# Designing a minibinder for flagellar protein FliT

The target is flagellar protein FliT from Piscirickettsiaceae.

Target sequence: MPSLALTKITLLSESKNLLTAIESESWQEYVALNSMFQQHLSEAIEEYKHALDDTLKELARDNDQIQELVKCKQQSLLEESKADFKRLKQLKAYVTPAE

Starting binder sequence: MSESERIMARIKELIKEAREAIEKGDVKRFREIFEELLELGYKSGSEEVVDELFEINEAYVEKRLELLPEAANFHLSPENKKKIEKLL

All structures and binding effects here are model predictions, so experiments might show something different.

## The rim of the interface

Problem: Characterise the predicted effect of changing binder glutamate 47 to aspartate.

Solution: Neutral: predicted binding is essentially unaltered. Near the start of helix 3, Glu47 rests against target Val95, whereas the shorter Asp47 forms a salt bridge with target Lys92. The exchange appears even, so the starting design remains the parent, the best design so far on which each step builds.

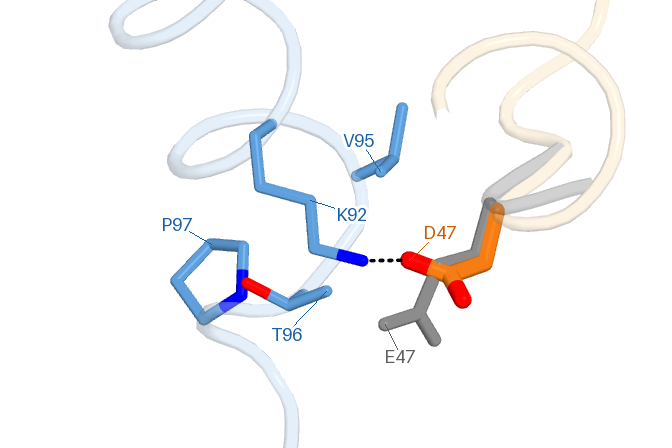
Glutamate 47 to aspartate near target Lys92, Val95 and Thr96, with the old side chain gray, the new one orange and target residues blue. In every panel, a dashed line is a polar contact in that particular model; the text goes by what most predictions agree on, which may be fewer bonds.

Problem: Relative to the parent, would lysine 24 to glutamate be expected to raise or lower binding?

Solution: Neither; it would likely leave binding unchanged. Lys24, in helix 1, only grazes target Gln28, and Glu24 grazes Trp27 and Gln28. Charge probably matters little this far out, and the parent stays.

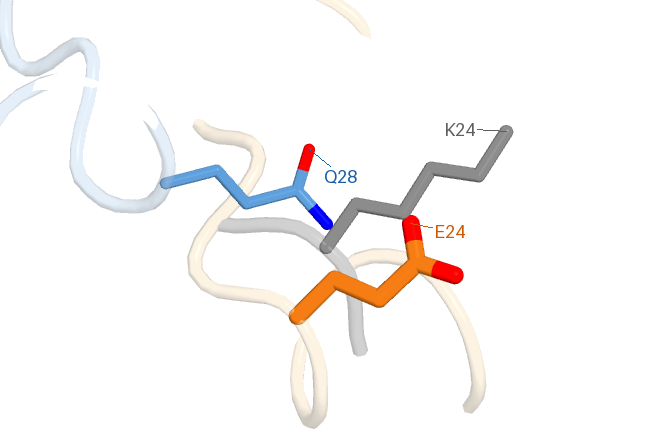
Lysine 24 to glutamate beside target Gln28.

Problem: How would you describe the predicted impact of serine 46 to alanine together with phenylalanine 54 to tryptophan?

Solution: Negligible, most likely. Loop residue 46 skims target Val95 either way, and Trp54 covers the same target patch as Phe54: Phe85, Leu88 and Lys89. Some neighbouring contacts form and others lapse, including binder Asp51's salt bridge to target Lys92. Neither change is kept.

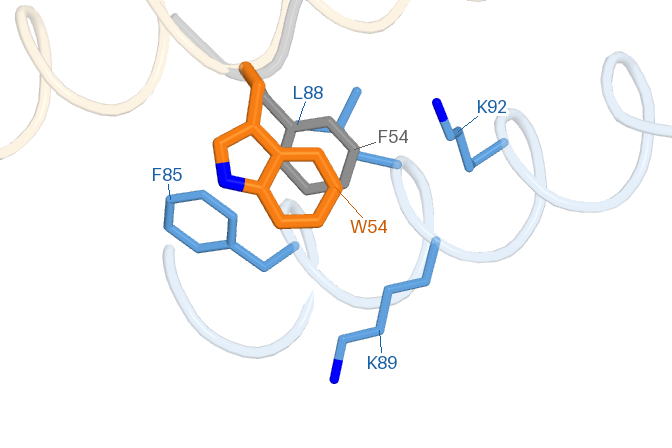
Phenylalanine 54 to tryptophan against target Phe85, Leu88, Lys89 and Lys92.

## The end of helix 3

Problem: Is the phenylalanine 74 to leucine variant predicted to be a poorer binder than the parent?

Solution: No, it is predicted to be a better binder, and it becomes the parent. Phe74 makes backbone hydrogen bonds to target Asn34 and Gln38, while Leu74 keeps only the bond to Asn34. These contacts do not explain the gain.

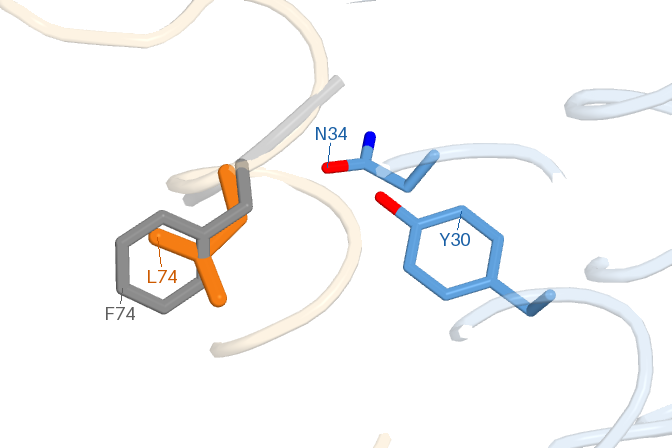
Phenylalanine 74 to leucine near target Tyr30 and Asn34.

Problem: Describe the change in predicted affinity resulting from histidine 75 to phenylalanine.

Solution: Predicted affinity rises, and Phe75 is carried forward. His75 hydrogen-bonds to target Ser15 and Asn63 and lies against Asp62, Asn63 and Ile66. Phe75 gives up those side-chain bonds but still touches all these residues, adds target Leu18 and Phe37, and retains the backbone bond to Gln38. Filling this partly hydrophobic pocket with a nonpolar ring seems worth more than the lost polar bonds.

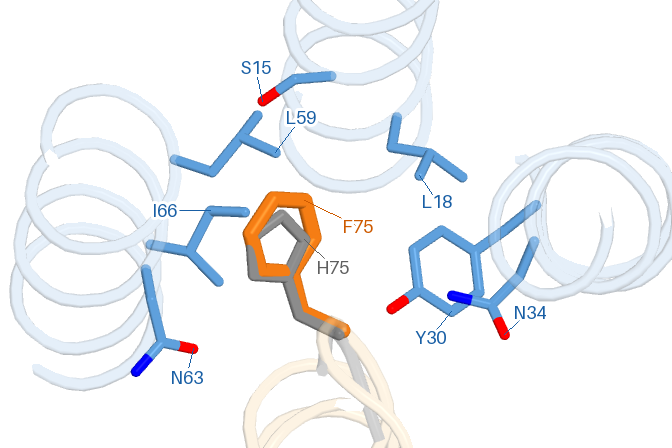
Histidine 75 to phenylalanine among target Ser15, Leu18, Asn63 and Ile66.

## Helices 2 and 3

Problem: Characterise the predicted effect of glutamate 39 to aspartate.

Solution: Neutral: predicted binding stays about level. This helix 2 position has no lasting contact with the target in either form, and the negative charge is preserved. The parent stays.

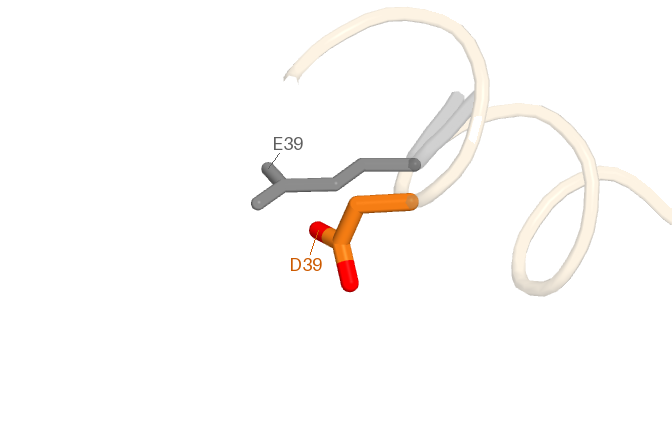
Glutamate 39 to aspartate, with no target residue close enough to be drawn.

Problem: Relative to the parent, would asparagine 57 to lysine be expected to raise or lower binding?

Solution: Neither; binding would likely stay the same, and Asn57 remains. From helix 3, Asn57 touches target Leu88. Lys57 also reaches target Phe85 and forms a salt bridge with Asp84. However, binder Glu35 now sits near that same aspartate, and repulsion between the two acids may offset the new bridge.

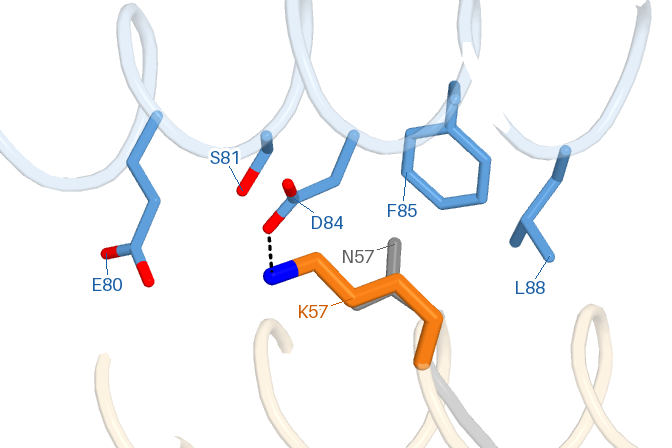
Asparagine 57 to lysine near target Asp84, Phe85 and Leu88.

Problem: How would you describe the predicted impact of leucine 38 to isoleucine together with phenylalanine 75 to leucine?

Solution: Strongly negative, most likely, so both are discarded. In helix 2, residue 38 shifts its contact from target Arg87 to Leu88. Leu75 still meets target Phe37 and Asn63 but loses Ser15, Leu18, Asp62, Ile66 and the backbone bond to Gln38. An underfilled pocket is a plausible cause, though the step does not separate the two changes.

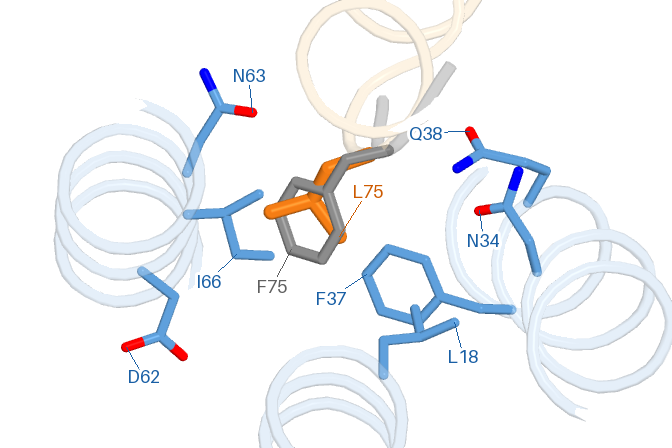
Phenylalanine 75 to leucine among target Leu18, Phe37, Asn63 and Ile66.

Problem: Is the variant with aspartate 51 to glutamine and arginine 64 to tyrosine predicted to be a poorer binder than the parent?

Solution: Yes, a much poorer binder in the prediction, and the parent stays. Both positions lie in helix 3. Gln51 loses the salt bridge to target Lys92. Tyr64 lies against target Trp27 and Leu77 but cannot replace the arginine's salt bridges to Glu25 and Glu80. The Asp51 bridge lapsed earlier without a net cost, which casts suspicion on losing Arg64, although neither change is tested alone.

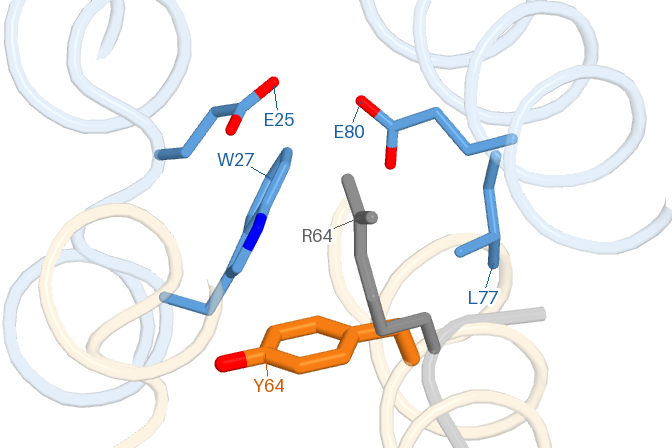
Arginine 64 to tyrosine near target Glu25, Trp27, Leu77 and Glu80.

Problem: Describe the change in predicted affinity resulting from glutamate 47 to tryptophan.

Solution: Predicted affinity holds steady, and Glu47 is retained. In the current parent it touches target Val95 and Thr96 and hydrogen-bonds to the latter. Trp47 merely brushes Val95, and binder Asp51 again loses its bridge to target Lys92. With aspartate also tolerated, position 47 seems to contribute little.

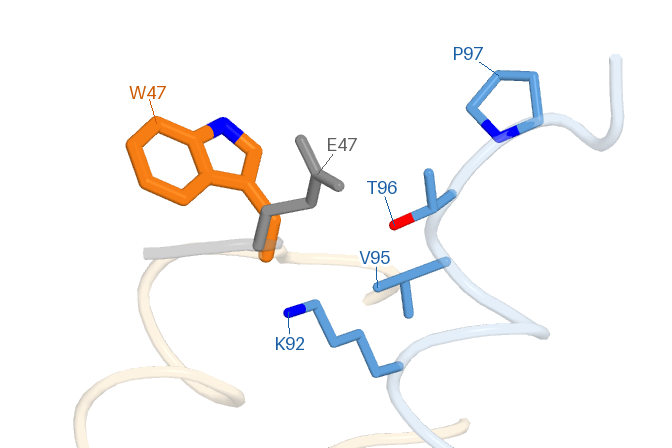
Glutamate 47 to tryptophan near target Lys92, Val95 and Thr96.

## Helix 3 and the loop that follows it

Problem: Characterise the predicted effect of leucine 76 to serine.

Solution: Unfavourable: predicted binding suffers, so Leu76 stays. This loop leucine nestles against target Phe37 and Asn63, while the small, polar Ser76 makes only glancing contact with Asn34 and Gln38. Binder Leu74 picks up target Phe37 and further backbone hydrogen bonds, but these apparently cannot make up for the missing hydrophobic side chain.

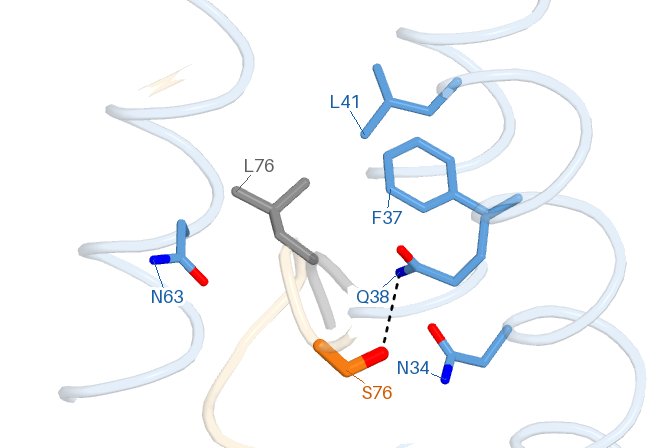
Leucine 76 to serine near target Asn34, Phe37, Gln38 and Asn63.

Problem: Relative to the parent, would leucine 65 to glycine together with alanine 72 to valine be expected to raise or lower binding?

Solution: Lower it sharply, most likely, and both are dropped. In the parent, Leu65 lies against target Gln74 and Leu77, and Ala72 touches Val70 and makes a backbone hydrogen bond to Gln67. The variant cannot be placed reliably on the target, so its contacts are unknown. Glycine removes a hydrophobic side chain and tends to loosen helices, while branched valine may crowd a tight spot; either or both could be responsible.

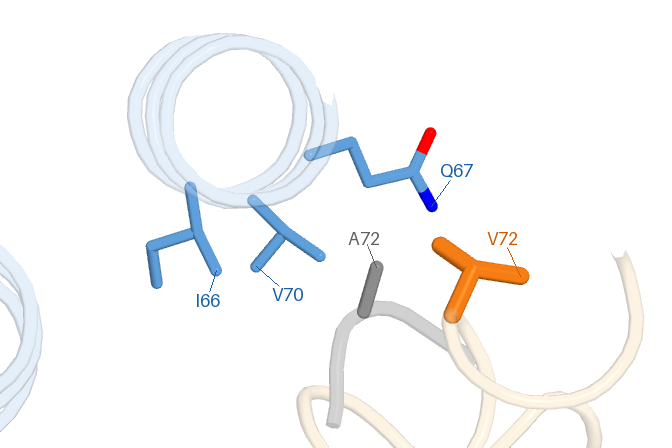
Alanine 72 to valine near target Ile66, Gln67 and Val70.

Problem: How would you describe the predicted impact of glutamate 48 to lysine together with proline 69 to alanine?

Solution: Positive, most likely, and both enter the parent. Residue 48 makes no stable target contact before or after, and residue 69 only skims target Val70 and Gln74. Nearby, binder Tyr60 gains contact with target Leu77 and binder Leu65 gains a backbone hydrogen bond to Gln74, while binder Val27 loses touch with target Glu25. Removing proline may let helix 3 settle better, but the charge reversal could also contribute.

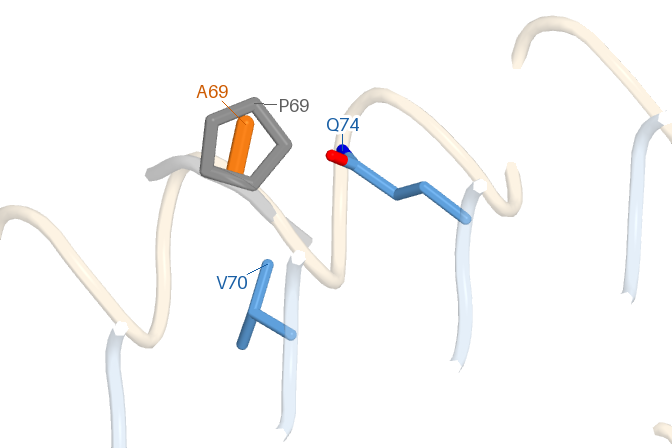
Proline 69 to alanine beside target Val70 and Gln74.

## The periphery and the target's C-terminal helix

Problem: Is the lysine 24 to phenylalanine variant predicted to be a poorer binder than the parent?

Solution: No, it is predicted to be equivalent, and the parent stays. Lys24 now grazes target Trp27, and Phe24 grazes Trp27 and Gln28. Like glutamate, the ring probably sits too far out to matter.

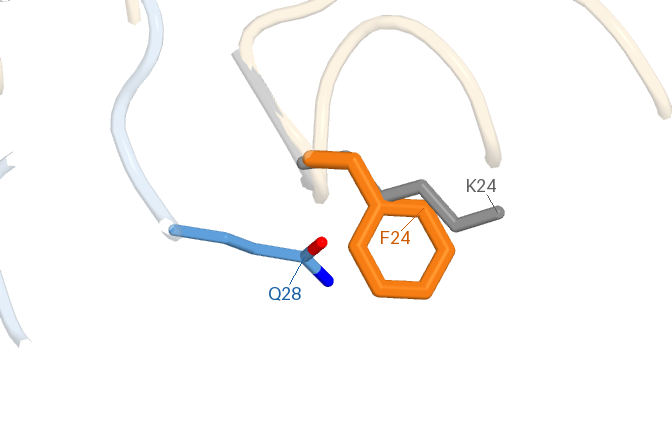
Lysine 24 to phenylalanine beside target Gln28.

Problem: Describe the change in predicted affinity resulting from phenylalanine 54 to methionine together with leucine 74 to asparagine.

Solution: Predicted affinity holds steady, and neither is adopted. Met54 keeps target Leu88 and Lys89 and trades Phe85 for Lys92. Asn74 retains the backbone hydrogen bond to target Asn34, which needs no particular side chain. Both positions appear tolerant, although opposing effects could cancel.

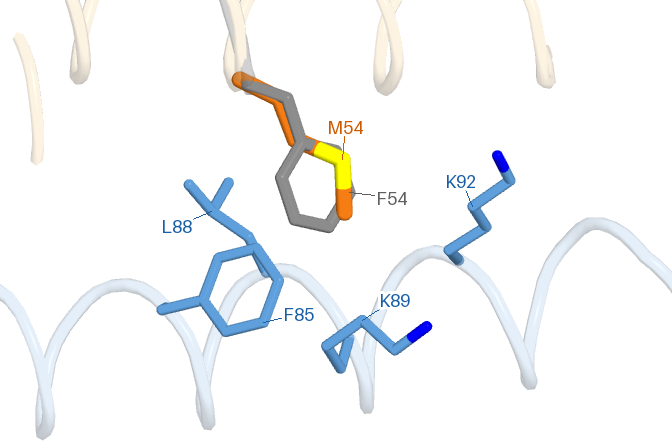
Phenylalanine 54 to methionine against target Phe85, Leu88, Lys89 and Lys92.

Problem: Characterise the predicted effect of glycine 45 to leucine.

Solution: Neutral: predicted binding is about the same. Gly45, in the loop between helices 2 and 3, hardly reaches target Val95, whereas Leu45 leans on Tyr94. This added contact at the edge seems to be worth little, and Gly45 stays.

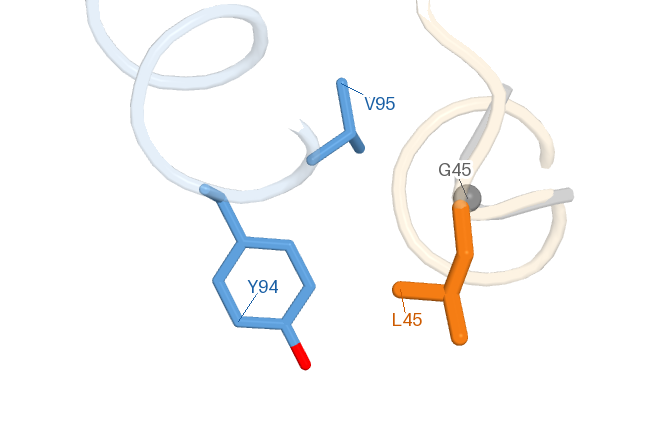
Glycine 45 to leucine near target Tyr94 and Val95.

Problem: Relative to the parent, would tyrosine 42 to leucine be expected to raise or lower binding?

Solution: Neither; binding would likely be unchanged, so Tyr42 stays. From helix 2, both side chains meet target Leu91 and Tyr94, while binder Glu47 shifts from target Val95 and Thr96 to Lys92. Nonpolar bulk appears sufficient here, without the ring or hydroxyl.

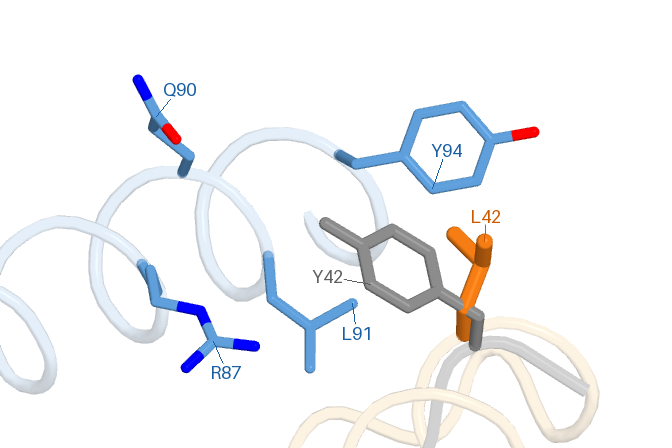
Tyrosine 42 to leucine against target Leu91 and Tyr94.

Problem: How would you describe the predicted impact of leucine 38 to methionine?

Solution: Negligible, most likely, and Leu38 is retained. It touches target Arg87, and the longer, flexible Met38 also reaches Leu88 and Leu91. The contacts do not explain why this wider coverage brings no predicted gain.

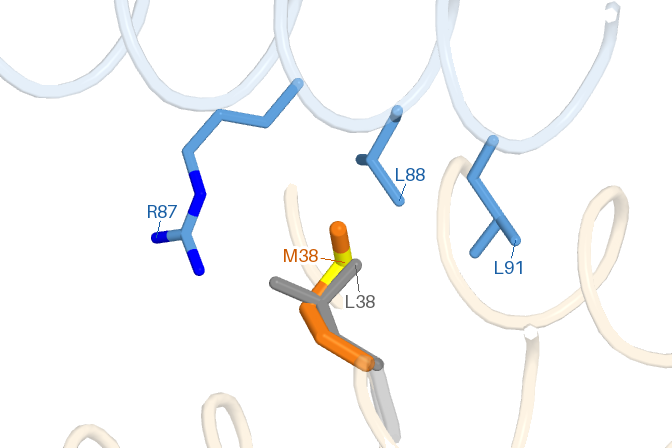
Leucine 38 to methionine near target Arg87, Leu88 and Leu91.

## What the target wants from a binder

The best design carries phenylalanine 74 to leucine, histidine 75 to phenylalanine, glutamate 48 to lysine and proline 69 to alanine. It is predicted to bind far better than the start, with a confidently modelled interface.

Final binder sequence: MSESERIMARIKELIKEAREAIEKGDVKRFREIFEELLELGYKSGSEKVVDELFEINEAYVEKRLELLAEAANLFLSPENKKKIEKLL

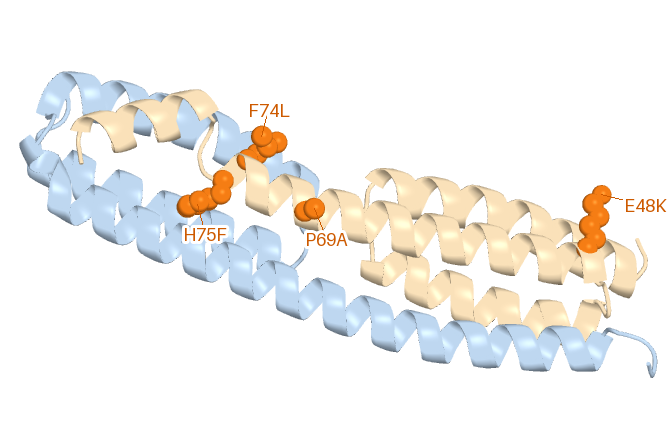
The whole final complex, with the target pale blue, the binder pale orange and side chains that differ from the start as orange spheres.

The predictions most clearly favour hydrophobic side chains where helix 3 ends: Phe75 in the pocket lined by target Leu18, Phe37 and Ile66, and Leu76 against target Phe37 and Asn63. They also prefer leucine to phenylalanine at binder position 74.

Evidence from paired changes is less certain. It favours Arg64 between target Glu25 and Glu80, Leu65 against target Leu77, a small Ala72 beside target Val70, and Ala69 together with Lys48.

Along the target's C-terminal helix, binder positions 38, 42 and 54 accept more than one large hydrophobic side chain. The changes tried at binder positions 24, 39, 45, 47 and 57 make little predicted difference, even when they add contacts.

The predictions argue against serine at 76 and against the pairs Ile38 with Leu75, Gln51 with Tyr64, and Gly65 with Val72. Overall, they favour keeping the pocket filled and the central salt bridges intact over adding contacts at the rim.